Scientist: The target is a glutaredoxin family protein from a Candidatus Saccharibacteria bacterium. Its sequence is: MTTLYSSPDCAYCHMVREYLKKKKVHFKEYDISDNPKAFNWVKENAPVIATPVVDIDGKIIVGFDRQKIDAALAR

The starting minibinder is: QVVERYRGSDIEMTIERNPPEKNGEESYTVELGPANPDDETFPGMAVLYFNKKDKNKLLRYLERLIKESKSKRVKKELREAYNIVKKIQ

Here is the predicted structure of the unmutated complex.
């Protein structure tokens, strides 16, 4: 399961969303600005409070990081 | 509300002070990304948040980006960004 944690007006979040679509990855997306559960998940599980945060089968990636996303997807 | 701005050859960072919390706690929003908006090779471009209690988490994250970077110029510019964040209260 792939999950994208995003915020409004986040250009880097748009980049991740489009990259996952290009790779034909099914994913859920949560906006941390209006979802307290999603915000708390990022606070507890990511190394820093940020958007985008991508969770690919438990691998947590901060920011748009193509190399790390590709590596997580290839596992 | 912009309190710091850094623009290097490869890295751009802007720090804004957020509106005060009800308890008076100060927090900041950091936009960290490539100086050239078309540069898709900068790893980890993100919008980040910190307050006084978790500023060290942001500093450690920046140290990790510095360590992981393969570019001497990106490392140098990330170190400058690090020092700017460190100086914020």
């Amino acid at each position: 399961m792939t999950t994208l944690y995003s915020s409004p007006d986040c250009a880097y979040c748009h980049m991740v969303r489009e990259y996952l679509k290009k790779k034909k990855v099914h994913f859920k997306e949560y906006d941390i600005s209006d979802n307290p559960k999603a915000f708390n998940w990022v606070k507890e599980n990511a190394p820093v409070i940020a958007t985008p945060v991508v969770d690919i089968d438990g691998k947590i990636i901060v920011g748009f990081d193509r190399q790390k996303i590709d590596a997580a997807l290839a596992r | 509300q912009v309190v710091e701005r850094y623009r290097g050859s490869d890295i751009e960072m802007t720090i804004e002070r957020n509106p005060p919390e009800k308890n008076g706690e100060e927090s900041y929003t950091v936009e960290l990304g490539p100086a050239n908006p078309d540069d898709e090779t900068f790893p980890g471009m993100a919008v980040l948040y910190f307050n006084k209690k978790d500023k060290n988490k942001l500093l450690r994250y920046l140290e990790r980006l510095i360590k992981e970077s393969k570019s001497k110029r990106v490392k140098k510019e990330l170190r400058e960004a690090y020092n700017i964040v460190k100086k914020i209260q």

Where is the site?

Colleague: It centres on the target's loops at V48 to P52 and G63 to D65, with Y12 and V62 nearby. The binder's strand 4 pairs with the backbone of target I49 and T51, the preceding loop meets F64, and helix 1 covers target V48. All structures and binding effects here come from computation, not measurement.

Scientist: What does A46M/V47P/L48D/Y49K do to the binder?

Colleague: It makes binding far less likely, by the model, and no reliable pose emerges. The parent's V47 and Y49 hydrogen-bond to target T51 and I49. Proline lacks the backbone NH for strand pairing, and aspartate puts charge against nonpolar target V48 and A50, so either could contribute.

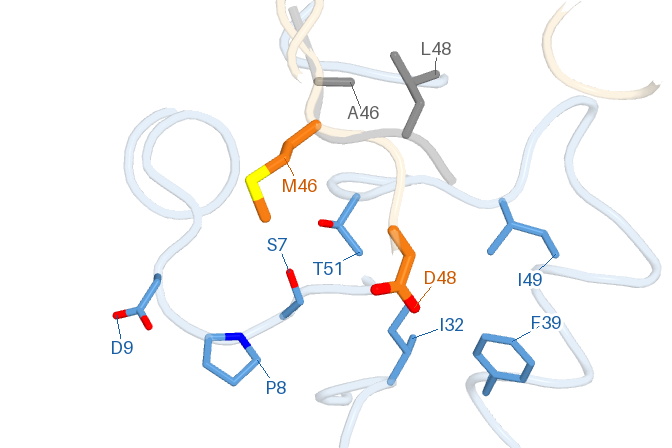
A46M and L48D near target I49 and T51, with old side chains gray, new ones orange and target residues blue. The close-ups each come from a single predicted structure, whose polar contacts are dashed; a bond that most other predictions lack is treated as absent in the text.

Scientist: And L48F alone?

Colleague: It is expected to make little difference. Phenylalanine rests on target V48 and A50 as leucine does, and binder Y61 picks up target P47. The patch seems to tolerate a larger nonpolar group. The parent sequence stays.

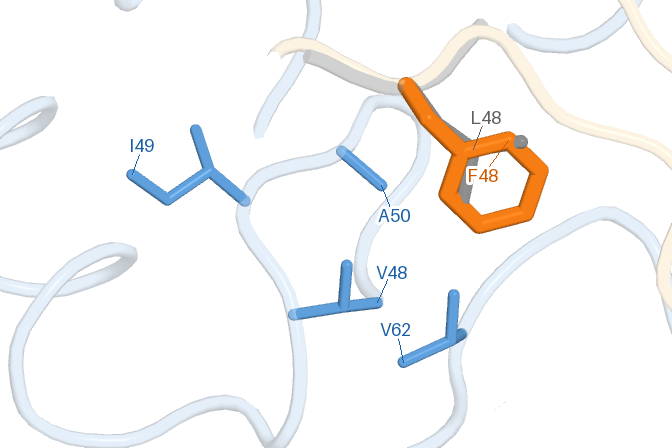
L48F beside target V48, A50 and V62.

Scientist: What about K57E?

Colleague: That substitution is expected to hurt. The lysine only grazes target K43 and P47, and the glutamate grazes P47, V48 and I49, so the contacts explain little. Negative charge may be unwelcome near this loop's backbone carbonyls.

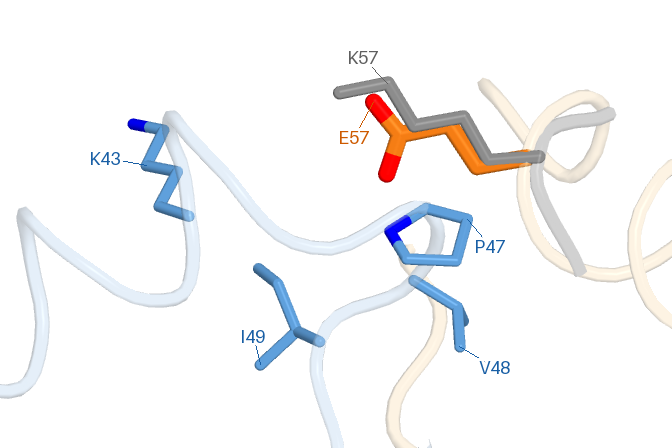
K57E near target K43, P47, V48 and I49.

Scientist: How does G33F/L48Y/L58M/E68D fare?

Colleague: By the model, it is less likely to bind. F33 gains contact with target Y12, and Y48 and M58 preserve the packing on target V48. But the shorter D68 loses the salt bridge to target K68, and binder G44 loses its backbone bond to F64. Those losses may outweigh the gain.

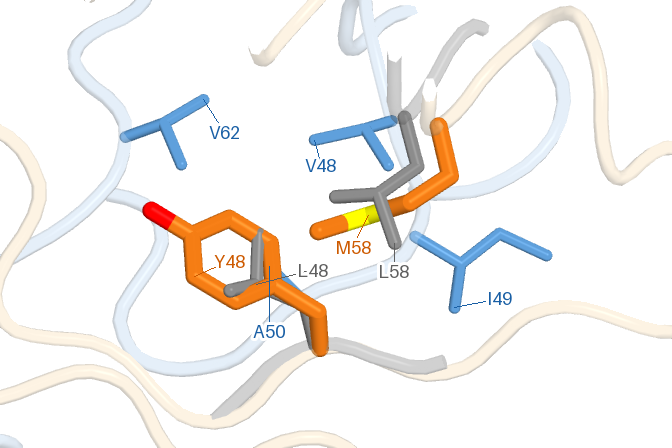
L48Y and L58M by target V48, A50 and V62.

Scientist: Suppose we take G44P/L48I/Y49H/L58E.

Colleague: Expect that to hurt badly. P44 meets target D65 but gives up glycine's bond to F64. H49 keeps its backbone pairing without tyrosine's packing on target I49 and A50, and charged E58 hardly reaches target V48. Although I48 holds its contacts, the interface probably loses too much.

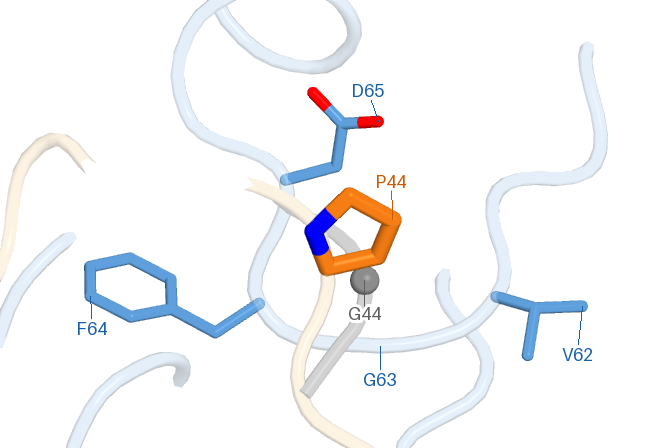
G44P next to target G63, F64 and D65.

Scientist: And G33Y/E40L/M45H/V47W?

Colleague: Binding becomes less likely, by the model. W47 adds packing on target C10 and Y12, but L40 cannot form a salt bridge with target R66, and H45 drops methionine's packing on M15 and F64. Binder K57 gains contacts while G44 and L48 lose theirs, so the added bulk may disturb the fit.

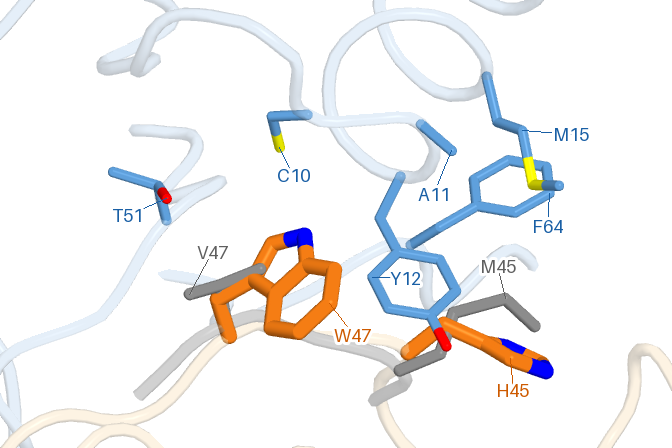
V47W and M45H near target C10, Y12, M15 and F64.

Scientist: What happens with P37D/M45L?

Colleague: The model rates it about as likely to bind, so the parent sequence stands. The pose shifts: L45 only brushes the target, losing methionine's packing and bond to F64, and binder V47 unpairs from T51. Position 37 makes no lasting contact either way. Binder D39 now meets F64 and forms a salt bridge with R66, perhaps compensating.

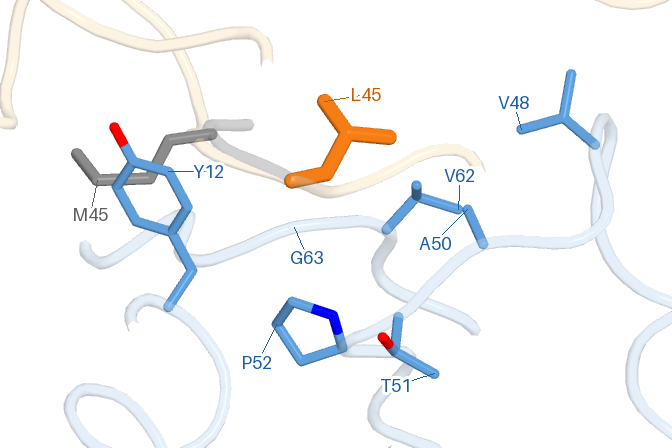
M45L among target Y12, T51, P52 and G63.

Scientist: Next, P34Q/P43K/G44M/L48M?

Colleague: This combination is expected to hurt. M44 lies against target G63 without glycine's backbone bond to F64, a plausible cost. M48 keeps leucine's contacts, while the new lysine and glutamine make little or no contact.

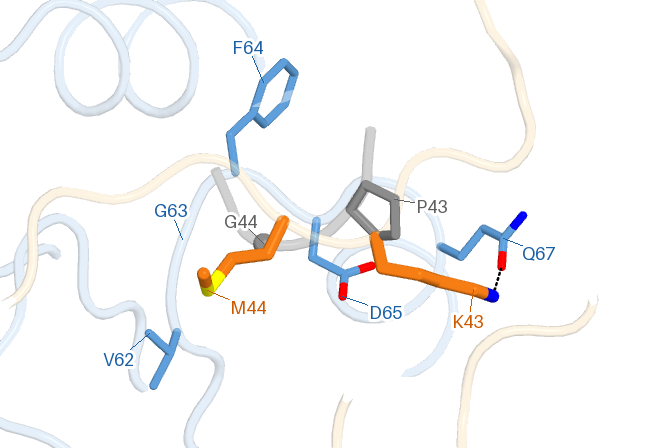
G44M and P43K beside target G63, F64, D65 and Q67.

Scientist: How about E31D/G44E/A46N/E68N?

Colleague: That candidate is much less likely to bind, by the model. D31 loses the hydrogen bond and packing with target Y12, and neutral N68 loses the salt bridge to K68. In a shifted pose, E44 takes over binder M45's contacts with Y12 and F64, and N46 pairs with T51. The strand appears to slip out of register.

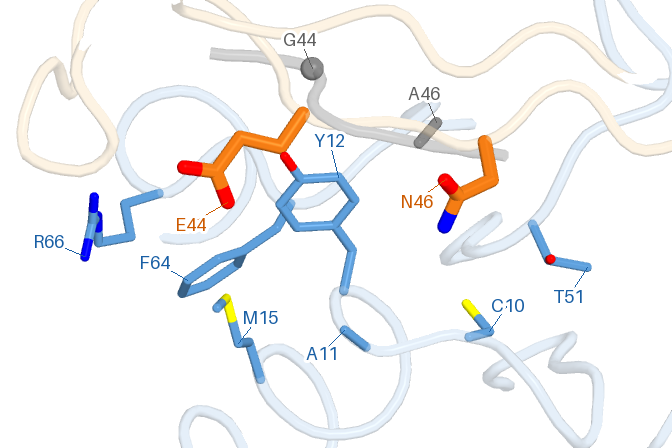
G44E and A46N near target Y12, T51 and F64.

Scientist: And M45A/D54Y/K57R/Y61F?

Colleague: This one is more likely to bind, by the model, and becomes the parent sequence. Y54 lies on target K43 and I49, where aspartate scarcely reached. R57, with its several hydrogen-bond donors, engages the backbone of target K43, A46 and P47. A45 packs less than methionine but keeps Y12 and the F64 bond, and F61 retains tyrosine's contacts. Binder E31 stops packing on Y12. The new helix contacts may explain the gain, though no substitution is isolated.

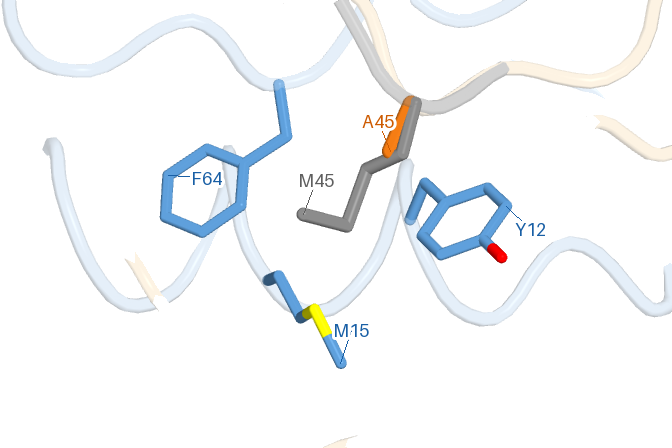
M45A beside target Y12, M15 and F64.

Scientist: On that parent, what does L48P/Y54P do?

Colleague: It is expected to hurt severely. P48 loses leucine's packing on target V48 and A50, and P54 loses tyrosine's on K43 and I49. The backbone bonds from binder A45 and V47 go too, with binder A46 pairing to T51 instead. Proline probably distorts the strand, and perhaps the helix.

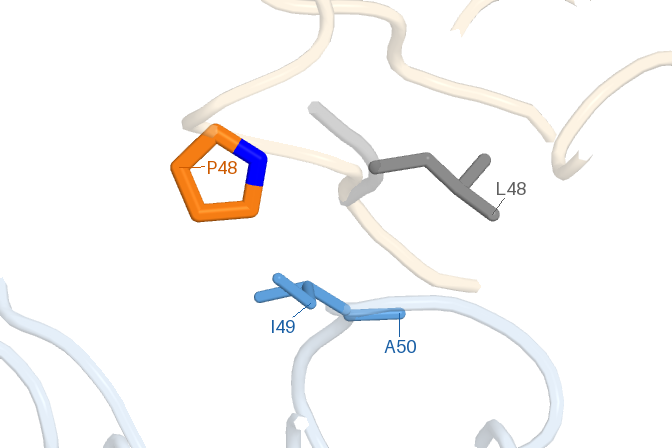
L48P near target I49 and A50, with the old binder overlaid on the new pose.

Scientist: What about F61H by itself?

Colleague: It is expected to help, and it carries forward. Histidine sits on target V48 and V62 just as phenylalanine does, and binder E31 regains its packing on Y12. A smaller, more polar ring may fit better, but the local contacts don't show why.

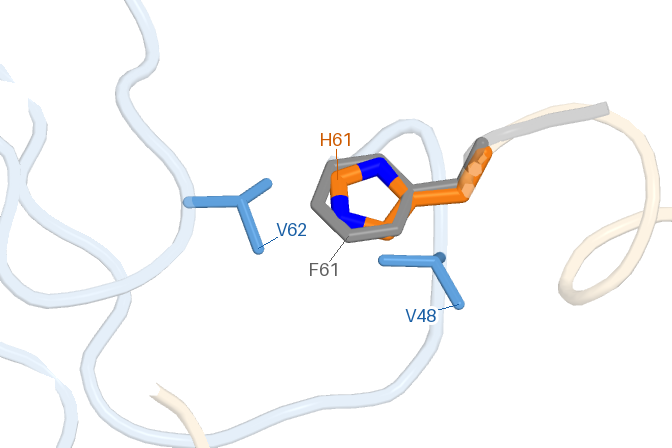
F61H against target V48 and V62.

Scientist: Then F42M/L48F?

Colleague: By the model, binding is more likely, making this the parent sequence. F48 covers target V48 and A50 as leucine did, M42 gives up a faint touch on F64, and binder P43 settles onto D65. Since L48F alone was neutral earlier, the gain could come from F42M, the pair, or the changed surroundings.

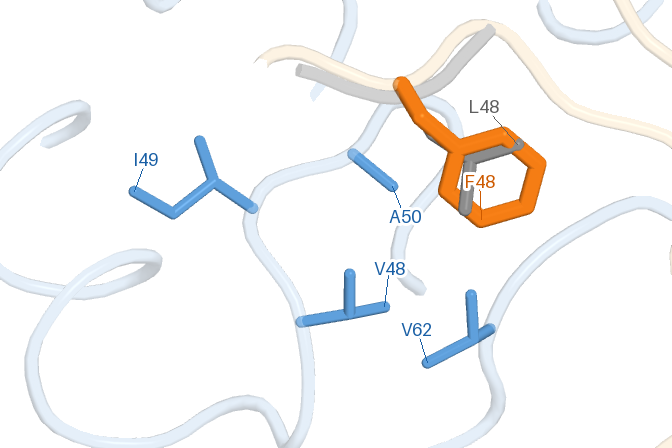
L48F next to target V48, I49 and A50.

Scientist: How does G33L/G44K/Y49W/H61M compare?

Colleague: It is far less likely to bind, by the model. W49 reaches target F39 as well as I49, but K44 loses the backbone bond to F64, and M61 loses histidine's contact with V62. Binder E31, P43 and R57 also shed contacts, suggesting a widely loosened fit.

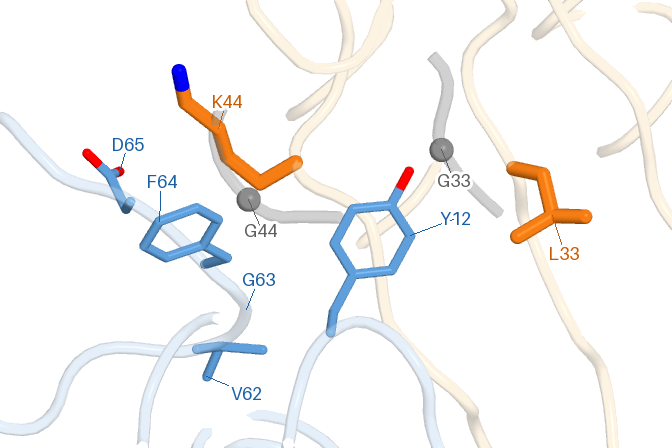
G44K and G33L near target Y12, F64 and D65.

Scientist: And L32I/A46Q/F48L/R57K?

Colleague: Together they are expected to hurt a great deal. K57 bonds to the backbone of target K43 and A46 but misses arginine's bond to P47, and L48 keeps target V48 but not A50. Q46 packs on V62, while binder G44 loses F64. Despite new contacts elsewhere, glutamine may crowd a spot that alanine fits.

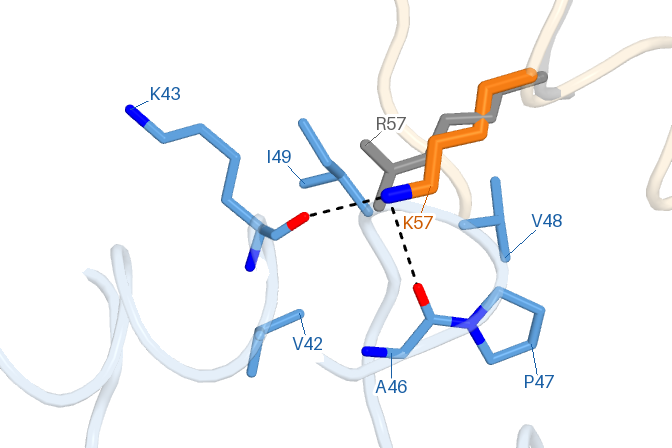
R57K by target K43, A46, P47 and V48.

Scientist: What of P43D/E68A?

Colleague: The expected effect is about neutral, and the parent sequence is kept. D43 still touches target D65, now with like charges close together, and A68 loses the salt bridge to K68. Both look unfavorable, so that bridge apparently matters little here.

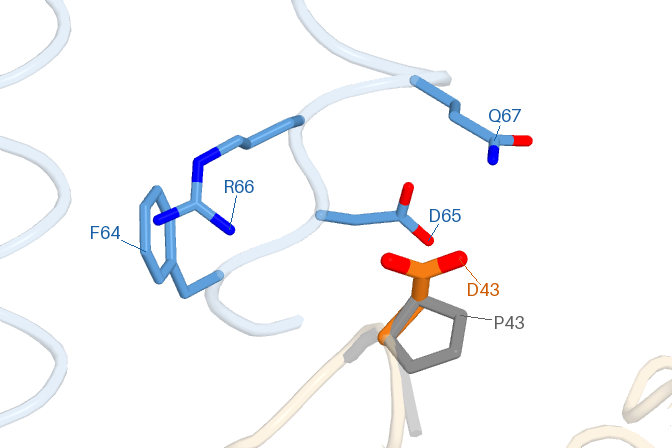
P43D beside target F64, D65 and R66.

Scientist: And E31L?

Colleague: It is expected neither to help nor to hurt, so it isn't adopted. Glutamate leans on target Y12, whereas leucine makes no persistent contact. That contact seems dispensable.

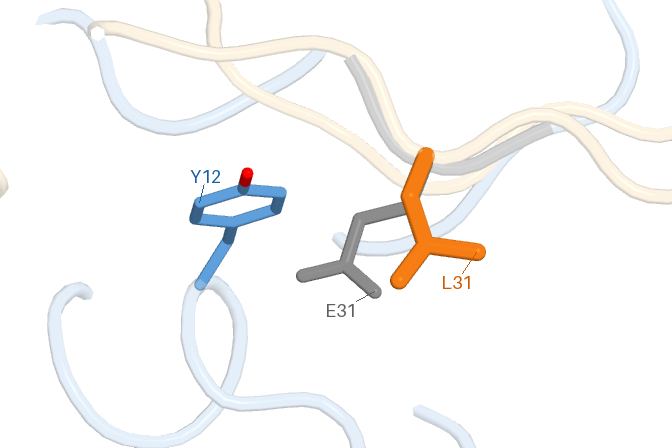
E31L near target Y12.

Scientist: What does L32F/P43V/A45H/R57Y do?

Colleague: The model makes it much less likely to bind. Y57 only skims target P47 and V48, losing all of arginine's backbone hydrogen bonds. V43 keeps target D65 and H45 adds packing on F64, while binder E31 leaves Y12. Losing arginine is a plausible cause, though the substitutions aren't separated.

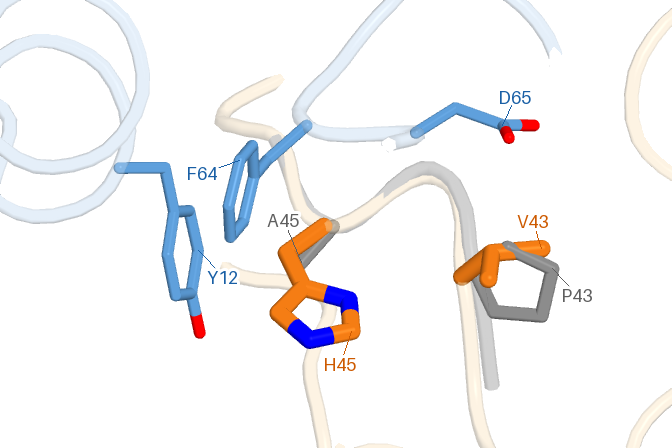
A45H and P43V near target Y12, F64 and D65.

Scientist: Which design is best overall?

Colleague: The one carrying F42M/M45A/L48F/D54Y/K57R/Y61H relative to the start. By the model, it is far more likely to bind, with a confidently predicted interface. Its sequence is: QVVERYRGSDIEMTIERNPPEKNGEESYTVELGPANPDDETMPGAAVFYFNKKYKNRLLRHLERLIKESKSKRVKKELREAYNIVKKIQ

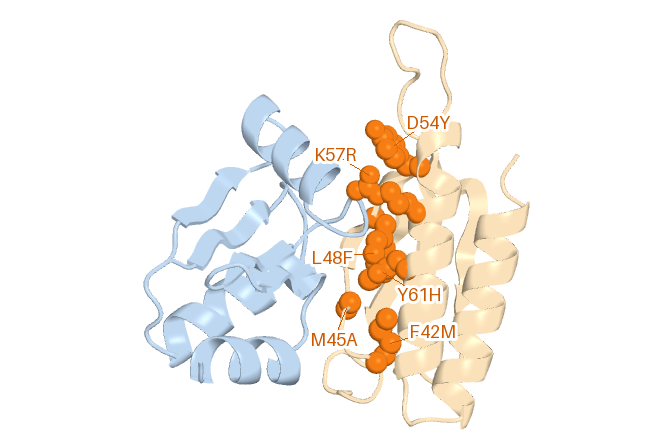
The final complex, with the target pale blue, the binder pale orange and side chains changed from the start as orange spheres.

Scientist: So what does this target want from a binder?

Colleague: The predictions favor backbone pairing, from binder V47 and Y49 to target T51 and I49, and from G44 and A45 to F64. They favor glycine at binder position 44, small side chains at 45 and 46, and nonpolar ones at 48 and 58 over target V48. On the helix, they favor tyrosine at 54 against target K43 and I49, arginine at 57 for the target's backbone carbonyls, and histidine at 61 over V48 and V62. Binder E40 supplies a salt bridge to R66, while E31 and E68 appear replaceable.

They disfavor glutamate at 57, and candidates with proline in the pairing strand, acids facing target V48, or any replacement tried for G44. Apart from K57E, those warnings come from combined substitutions, so the blame on any one position is an inference.